Side-chain changes in an antibody Fv against a Bacteroidota CoA-binding domain-containing protein

The site on this Bacteroidota CoA-binding domain-containing protein poses a problem of mixed chemistry: its largely helical surface intersperses phenylalanines and other nonpolar residues with lysines, histidines and amides. A binder must cover the nonpolar groups without stranding polar ones. All structures and binding effects described here are model predictions, not experimental findings.

Target sequence: MTKRESINDFLNAKKFAMVGVSTNKNKFGYVIFKELREKGFEICPIHRTATEIDGVKCYKSVDEIPSDFEKLYLLTQKTQTNEILTQASRKGLKHIWVQQMSHTAETEKIAKENNVNLIHKSCIFMFANPVHIHKFHRNIMSFFGKLPK

Starting Fv: VH: EVQLQESGPSLVKPSQTLSLTCSVTGDSISSNASSWIRKFPGNKLEYMGYIDDDGDTYYHPSLKSRISITRDTSKNQYYLQLNSVTTEDTATYYCASGGTAVWGAGTTVTVSS VL: DIVLTQSPATLSVTPGDSVSLSCRASQSVFFFLHWYQQKSHESPRLLIKYEDERESGIPSRFSGSGSGTDFTLSINSVETEDFGMYFCQQVFRAPLTFGGGTKLEIK

The predicted pose of the binder on its target:
């Protein structure tokens, strides 16, 4: 499965769990959560301390999310990414998008060892945001040679 | 070894149309976004716009009423037209391709009576 | 429009010094910030993309960091070939904007 095919598979589900959502409206994690939900995505937020964000129930870990969420998006600190990836894989989450800037050198190896269909080094915003913002970011990434082929 | 070369006039009179050509070798313009950027006296850079691999365009809002970016994929060239120029359009104009990894050398255009 | 303010305007150093160049955004651009070098009589060259990703072929003495509004280009042990202009660019929202530049010059 090509990287583009994996991206399309992830986004066509219109439904994913998210680690790294923020209660701070000035953070990227909030902007992604808000704007993709406005485009019809159903997002299950995972947050260590908040009980809800914008009226949506938060879960404290990947182990606690409803079973109908099969896609996972990680907007995490690099120090946390690989542990969460491993935990999610063991729960049976095999379709995981690790946000650009969240990965480490080991991320790809861990995904392979756990049979995870990994999307990494790509920003979800560039493929799934509102039309004008999505097209703008995609064209900029193509300009810098970042889009998957 | 993608190479870009700007060509066009170095002097344009106020109210006229500035027309520039970017000739690209070593890669196809139909596979990348193709950009125009200008650098004003005093080192201020402005991203003017692009034409993407599908032929769709984006323009800086301050230029939208007078800018046009077009291409000829058979010649592997793309073009800038800037209508109704003033002395404030005096700048060095760059074309860029393949992201910003490859810029042309730039061409200086003076708008003067 | 998102305004990028670069400081200092000029930075005079001796080869071997380590330096930091600042770029501050008027609103958060998250990690959507690029750094360019332009030497005299040359085209701009991309150094760092998306805050901290070094472009292929760029020496490891160049690094980038940031916090959404405050960005730093660091040069560890400046070499003689590093003197020139440095620009930041945000690519988060249209219109794309550049900073005013920092001139790195020999002391």
């Amino acid at each position: 499965m090509t990287k583009r095919e994996s991206i399309n598979d992830f986004l066509n589900a219109k439904k994913f769990a998210m680690v790294g959502v923020s209660t701070n409206k000035n953070k990227f994690g909030y902007v992604i959560f808000k704007e993709l939900r406005e485009k019809g995505f159903e997002i299950c937020p995972i947050h260590r301390t908040a009980t809800e964000i914008d009226g949506v129930k938060c879960y404290k870990s990947v182990d606690e999310i409803p079973s109908d969420f099969e896609k996972l998006y990680l907007l995490t600190q690099k120090t946390q990414t690989n542990e969460i990836l491993t935990q999610a894989s063991r729960k049976g989450l095999k379709h995981i998008w690790v946000q650009q800037m969240s990965h480490t050198a080991e991320t790809e190896k861990i995904a392979k060892e756990n049979n995870v269909n990994l999307i990494h080094k790509s920003c979800i915003f560039m493929f799934a945001n509102p039309v004008h913002i999505h097209k703008f970011h995609r064209n900029i990434m193509s300009f810098f040679g970042k889009l998957p082929k | 070894e993608v190479q870009l070369q700007e060509s066009g006039p170095s002097l344009v009179k106020p109210s006229q149309t500035l027309s520039l050509t970017c000739s690209v070798t070593g890669d196809s313009i139909s596979s990348n976004a193709s950009s125009w950027i200008r650098k004003f006296p005093g080192n201020k850079l402005e991203y003017m716009g692009y034409i993407d691999d599908d032929g769709d365009t984006y323009y800086h809002p301050s230029l939208k009423s007078r800018i046009s970016i077009t291409r000829d994929t058979s010649k592997n060239q793309y073009y800038l037209q800037l209508n109704s120029v003033t002395t404030e359009d005096t700048a060095t104009y760059y074309c860029a391709s393949g992201g910003t990894a490859v810029w042309g050398a730039g061409t200086t255009v003076t708008v003067s009576s | 429009d998102i305004v990028l303010t670069q400081s200092p305007a000029t930075l005079s150093v001796t080869p071997g010094d380590s330096v930091s160049l600042s770029c501050r955004a008027s609103q958060s651009v998250f990690f959507f910030l690029h750094w360019y070098q332009q030497k005299s009589h040359e085209s701009p060259r991309l150094l760092i993309k998306y805050e901290d990703e070094r472009e292929s072929g760029i020496p490891s003495r160049f690094s980038g960091s940031g916090s959404g509004t405050d960005f730093t280009l660091s040069i560890n042990s400046v070499e003689t070939e590093d003197f020139g202009m440095y620009f930041c660019q945000q690519v988060f929202r249209a219109p794309l904007t550049f900073g005013g530049g920092t001139k790195l010059e020999i002391k």

Numbering is sequential along each chain. Antibody residues carry the prefix VH or VL, and unprefixed residues belong to the target. Each mutant is compared with its parent, the best design up to that point.

VL A94L is predicted to improve binding. The alanine in CDR-L3 lies against F136, whereas the leucine meets I133, and new contacts appear between VH A33 and F136 and between VL Y50 and I140. The longer side chain probably covers more of this nonpolar helix face. The mutant becomes the parent.

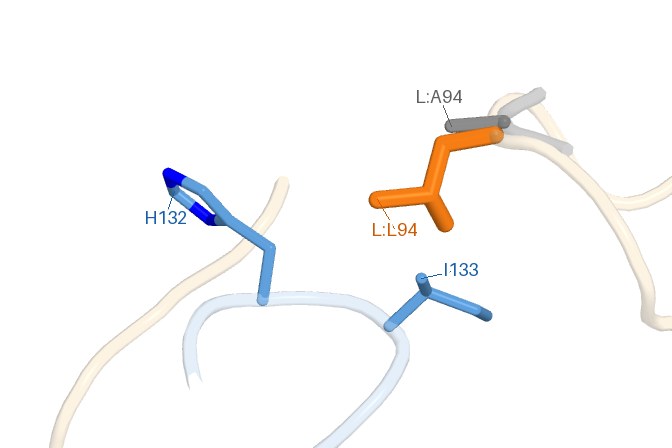
VL A94L near H132 and I133, with the old binder laid onto the new pose, the old side chain in gray, the new one in orange and target residues in blue. Only one of the repeated predictions is pictured each time, with dashes for its possible hydrogen bonds; the text goes by what most predictions agree on, which may be fewer bonds.

With VL D52E, predicted binding is stronger. The aspartate in CDR-L2 only grazes M101, but the glutamate rests against it and forms a salt bridge with K78. The extra methylene appears to give the same charge a more useful reach. Although VL E53 loses its salt bridge with K146, the mutation is carried forward.

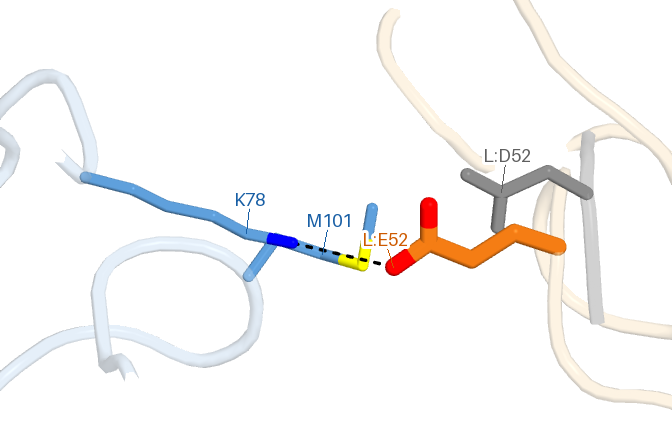
VL D52E with K78 and M101.

VL F31Y/Y50K is predicted to impair binding severely. In the parent, VL F31 in CDR-L1 contacts F28, Q100 and M101, while VL Y50 in CDR-L2 lies against M126, H137 and I140 and hydrogen-bonds to H137. The mutant cannot be placed reliably on the target, so its contacts are unknown. Both mutations add polarity beside nonpolar groups, but their effects cannot be separated. The parent is retained.

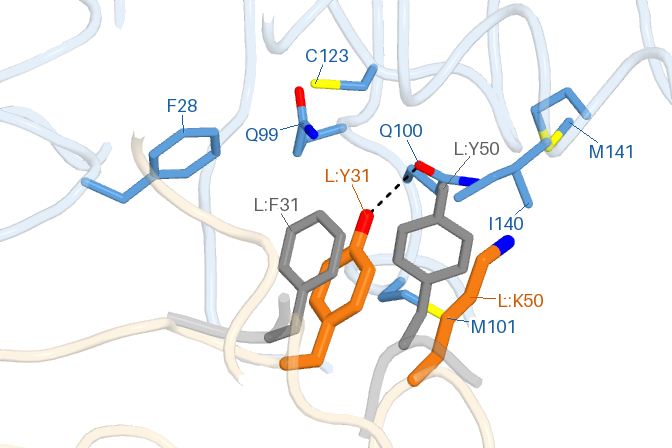
VL F31Y/Y50K near F28, Q100, M101 and I140.

Predicted binding is much weaker for VH A101D, which is discarded. The CDR-H3 alanine sits against F143 and F144, and the aspartate mutant has no dependable modelled orientation. A plausible cause is the cost of removing water from a carboxylate beside phenyl rings that cannot offset its charge.

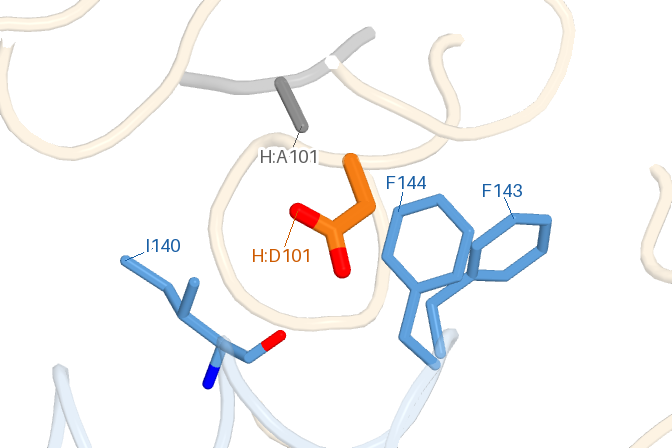
VH A101D near I140, F143 and F144.

VL Y50R also makes predicted binding far weaker. The arginine makes no persistent target contact in place of the tyrosine's packing and hydrogen bond. Other contacts disappear too: VL F30 with V31, VL F31 with Q100, and VL E52 with M101. Together with the earlier lysine mutant, this suggests that a flexible cation substitutes poorly for the ring. The tyrosine stays.

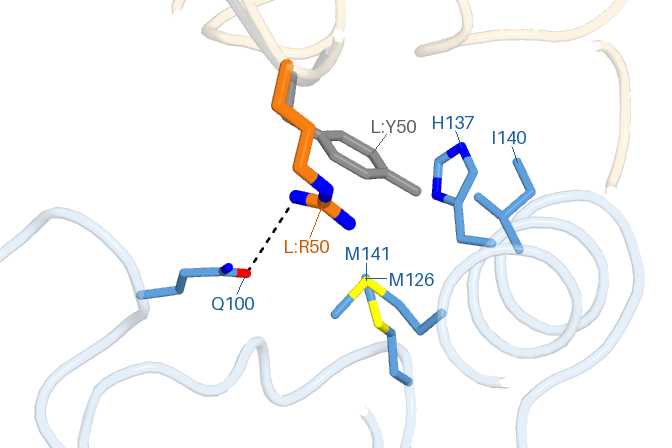
VL Y50R near M126, H137 and I140.

VH D53T is predicted to impair binding greatly and is dropped. The CDR-H2 aspartate lies against N139 and hydrogen-bonds to it through both side chain and backbone, whereas threonine scarcely reaches it. VH A33 also loses its backbone hydrogen bond to N139, and the return of the salt bridge from VL E53 to K146 does not compensate. The aspartate seems to organize a polar network around the target's amide.

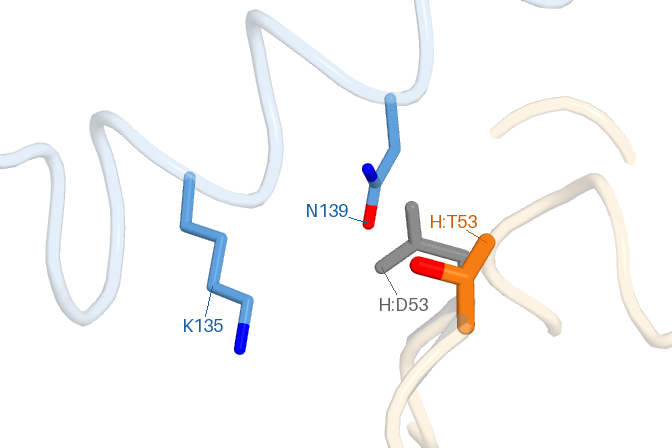
VH D53T with K135 and N139.

For VL F30A/E51A, predicted binding is much weaker. VL F30 in CDR-L1 spans N26, K27, F28 and V31, of which alanine keeps only F28. At VL 51 in CDR-L2, a marginal contact with M101 vanishes, while VL E53 regains K146. Removing the ring is the more obvious loss, but this pair cannot isolate it. Neither mutation is kept.

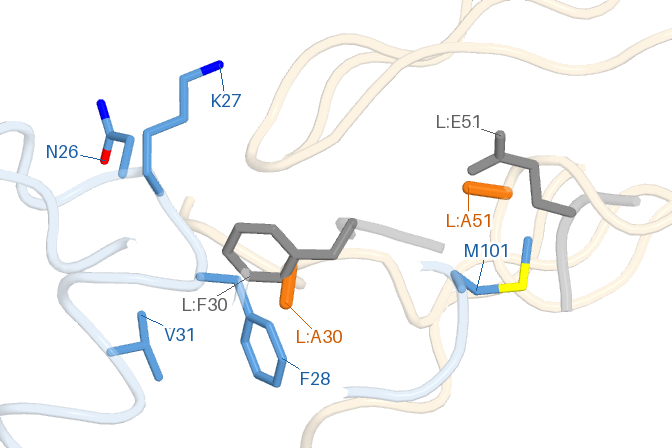
VL F30A/E51A near N26, K27, F28, V31 and M101.

VL V91L/L96M is predicted to improve binding. In CDR-L3, VL L91 preserves the valine's packing and backbone hydrogen bond with H137. VL M96 keeps the leucine's contact with F136 and adds I133. These longer nonpolar side chains may fit the helix more closely, although neither can be credited alone. Both enter the parent.

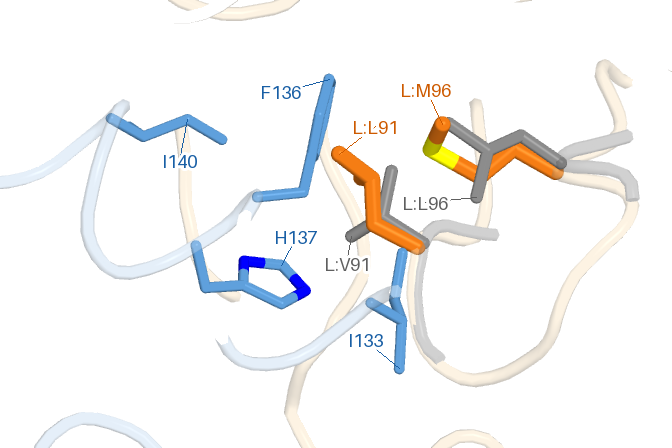
VL V91L/L96M with I133, F136, H137 and I140.

VH D53Y gives far weaker predicted binding. The tyrosine leans against K135 and N139 but lacks the aspartate's hydrogen bonds. VH D52 gains a hydrogen bond to N139 while losing its packing with K135, and the bonds from VH A33 to N139 and from VH Y50 to the H132 backbone disappear. As with threonine, disruption of the polar network is the likely cause, and the aspartate remains.

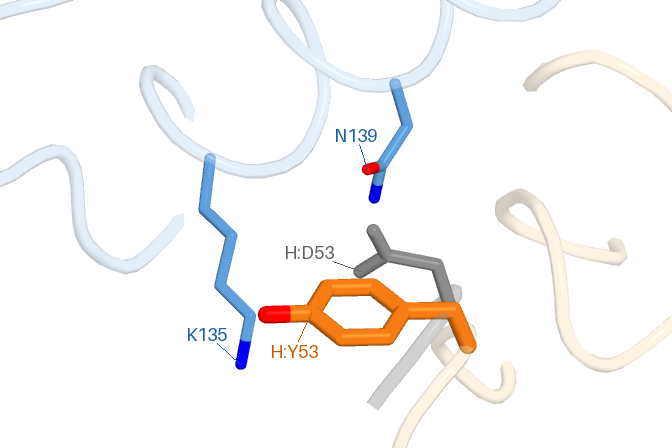
VH D53Y with K135 and N139.

VH N32F leaves predicted binding essentially unchanged. Asparagine and phenylalanine both contact F143 from this CDR-H1 position, and the ring finds no new partner. The parent keeps its asparagine.

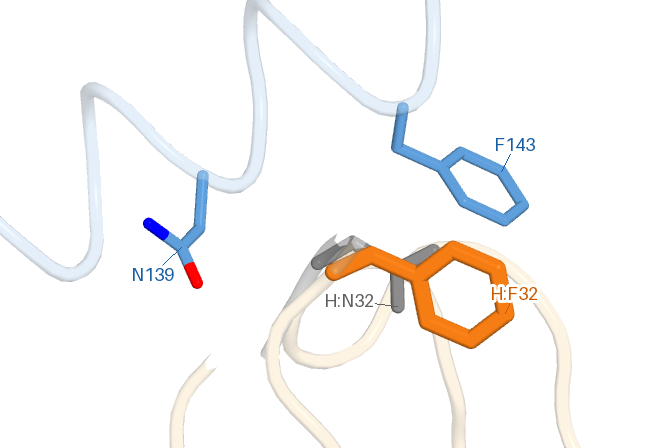
VH N32F near N139 and F143.

Predicted binding is stronger with VL F92W. The CDR-L3 phenylalanine only brushes F28, V31 and I133, while tryptophan settles against F28, V31 and F125. The larger indole presumably fills space that the phenyl ring leaves open. VH D52 loses its packing with K135, but the mutant becomes the parent.

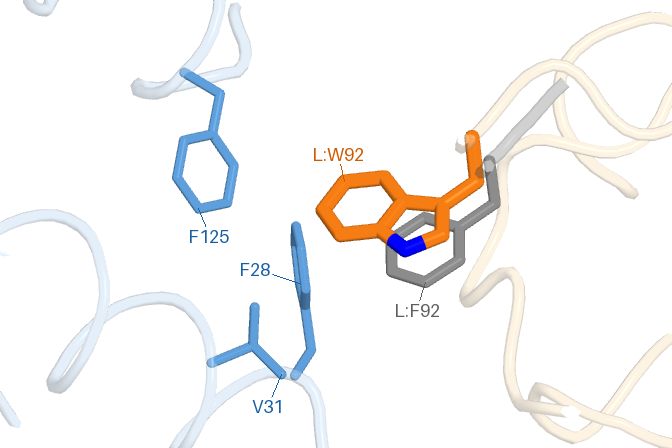
VL F92W with F28, V31 and F125.

VL F30N is predicted to impair binding. Asparagine keeps the phenylalanine's contact with F28 but loses K27 and V31. Contacts regained elsewhere, VH D52 with K135 and VL Y50 with I140, do not make up the difference. This agrees with the alanine-containing mutant and suggests that the position needs a broad nonpolar surface. The phenylalanine is retained.

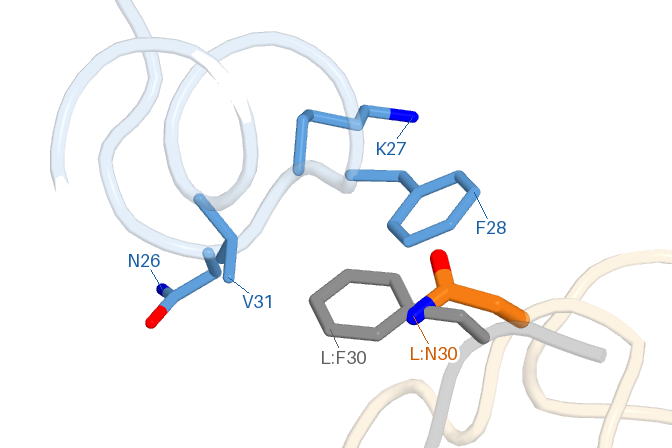
VL F30N near N26, K27, F28 and V31.

VH A33S/D53Y yields much weaker predicted binding and is set aside. The CDR-H1 serine still touches F136, but a side-chain hydrogen bond to N139 replaces the alanine's packing and backbone bond there. The tyrosine again contacts K135 and N139 without the aspartate's hydrogen bonds. VH D52 bonds to N139, and K146 lies near both the oppositely charged VL E53 and the like-charged VL K49. Because VH D53Y alone is strongly unfavorable in an earlier parent, it probably accounts for much of the loss; the serine does not rescue it.

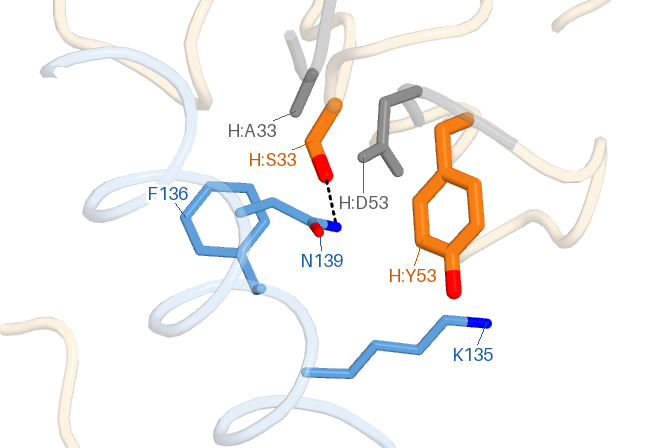
VH A33S/D53Y with K135, F136 and N139.

With VL E55Y, predicted binding is weaker, so the parent stands. Glutamate and tyrosine both contact F144 from CDR-L2, and VL Y50 gains a contact with I140 in the mutant. These contacts offer no explanation for the decline.

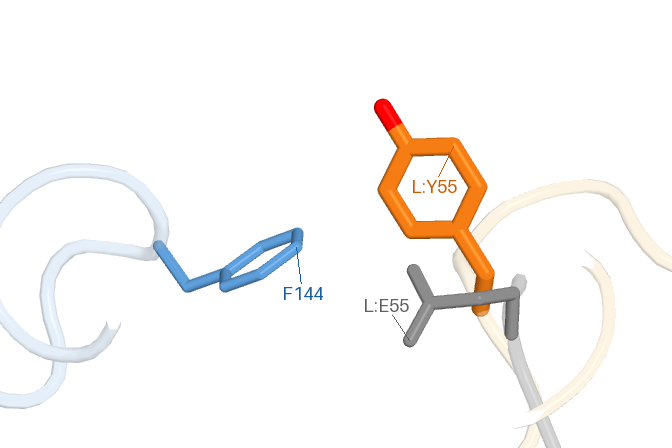
VL E55Y with F144.

The best design overall carries VL D52E/V91L/F92W/A94L/L96M with an unchanged VH. Its predicted binding is much stronger than that of the starting Fv, and its interface is modelled with confidence.

Final Fv: VH: EVQLQESGPSLVKPSQTLSLTCSVTGDSISSNASSWIRKFPGNKLEYMGYIDDDGDTYYHPSLKSRISITRDTSKNQYYLQLNSVTTEDTATYYCASGGTAVWGAGTTVTVSS VL: DIVLTQSPATLSVTPGDSVSLSCRASQSVFFFLHWYQQKSHESPRLLIKYEEERESGIPSRFSGSGSGTDFTLSINSVETEDFGMYFCQQLWRLPMTFGGGTKLEIK

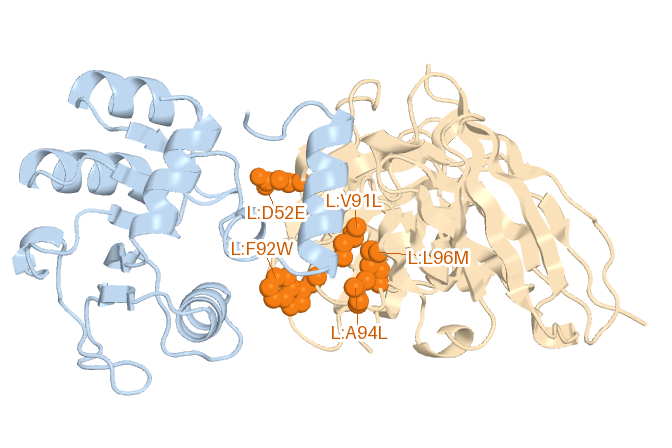
The final complex, with the target in pale blue, the binder in pale orange and side chains that differ from the start as orange spheres.

For this target, the predictions favor generous nonpolar side chains in CDR-L3: tryptophan at VL 92 against F28, V31 and F125, leucine at VL 94 against I133, and the VL L91/M96 pair along I133, F136 and H137. They favor keeping the phenylalanines at VL 30 to 32 around F28, tyrosine at VL 50 beside H137, and alanine at VH 101 against F143 and F144. The preferred polar partners are aspartate at VH 53 for N139 and glutamate at VL 52 for K78. In the final model, VH D52, D54 and D56 also pair with K135, and VL R93 with E35, though no mutant tests these pairings.

The predictions argue against a cation at VL 50, a carboxylate at VH 101, a small side chain at VL 30, and threonine or tyrosine at VH 53. An added ring is not enough by itself, since one brings no predicted gain at VH 32 and another weakens predicted binding at VL 55.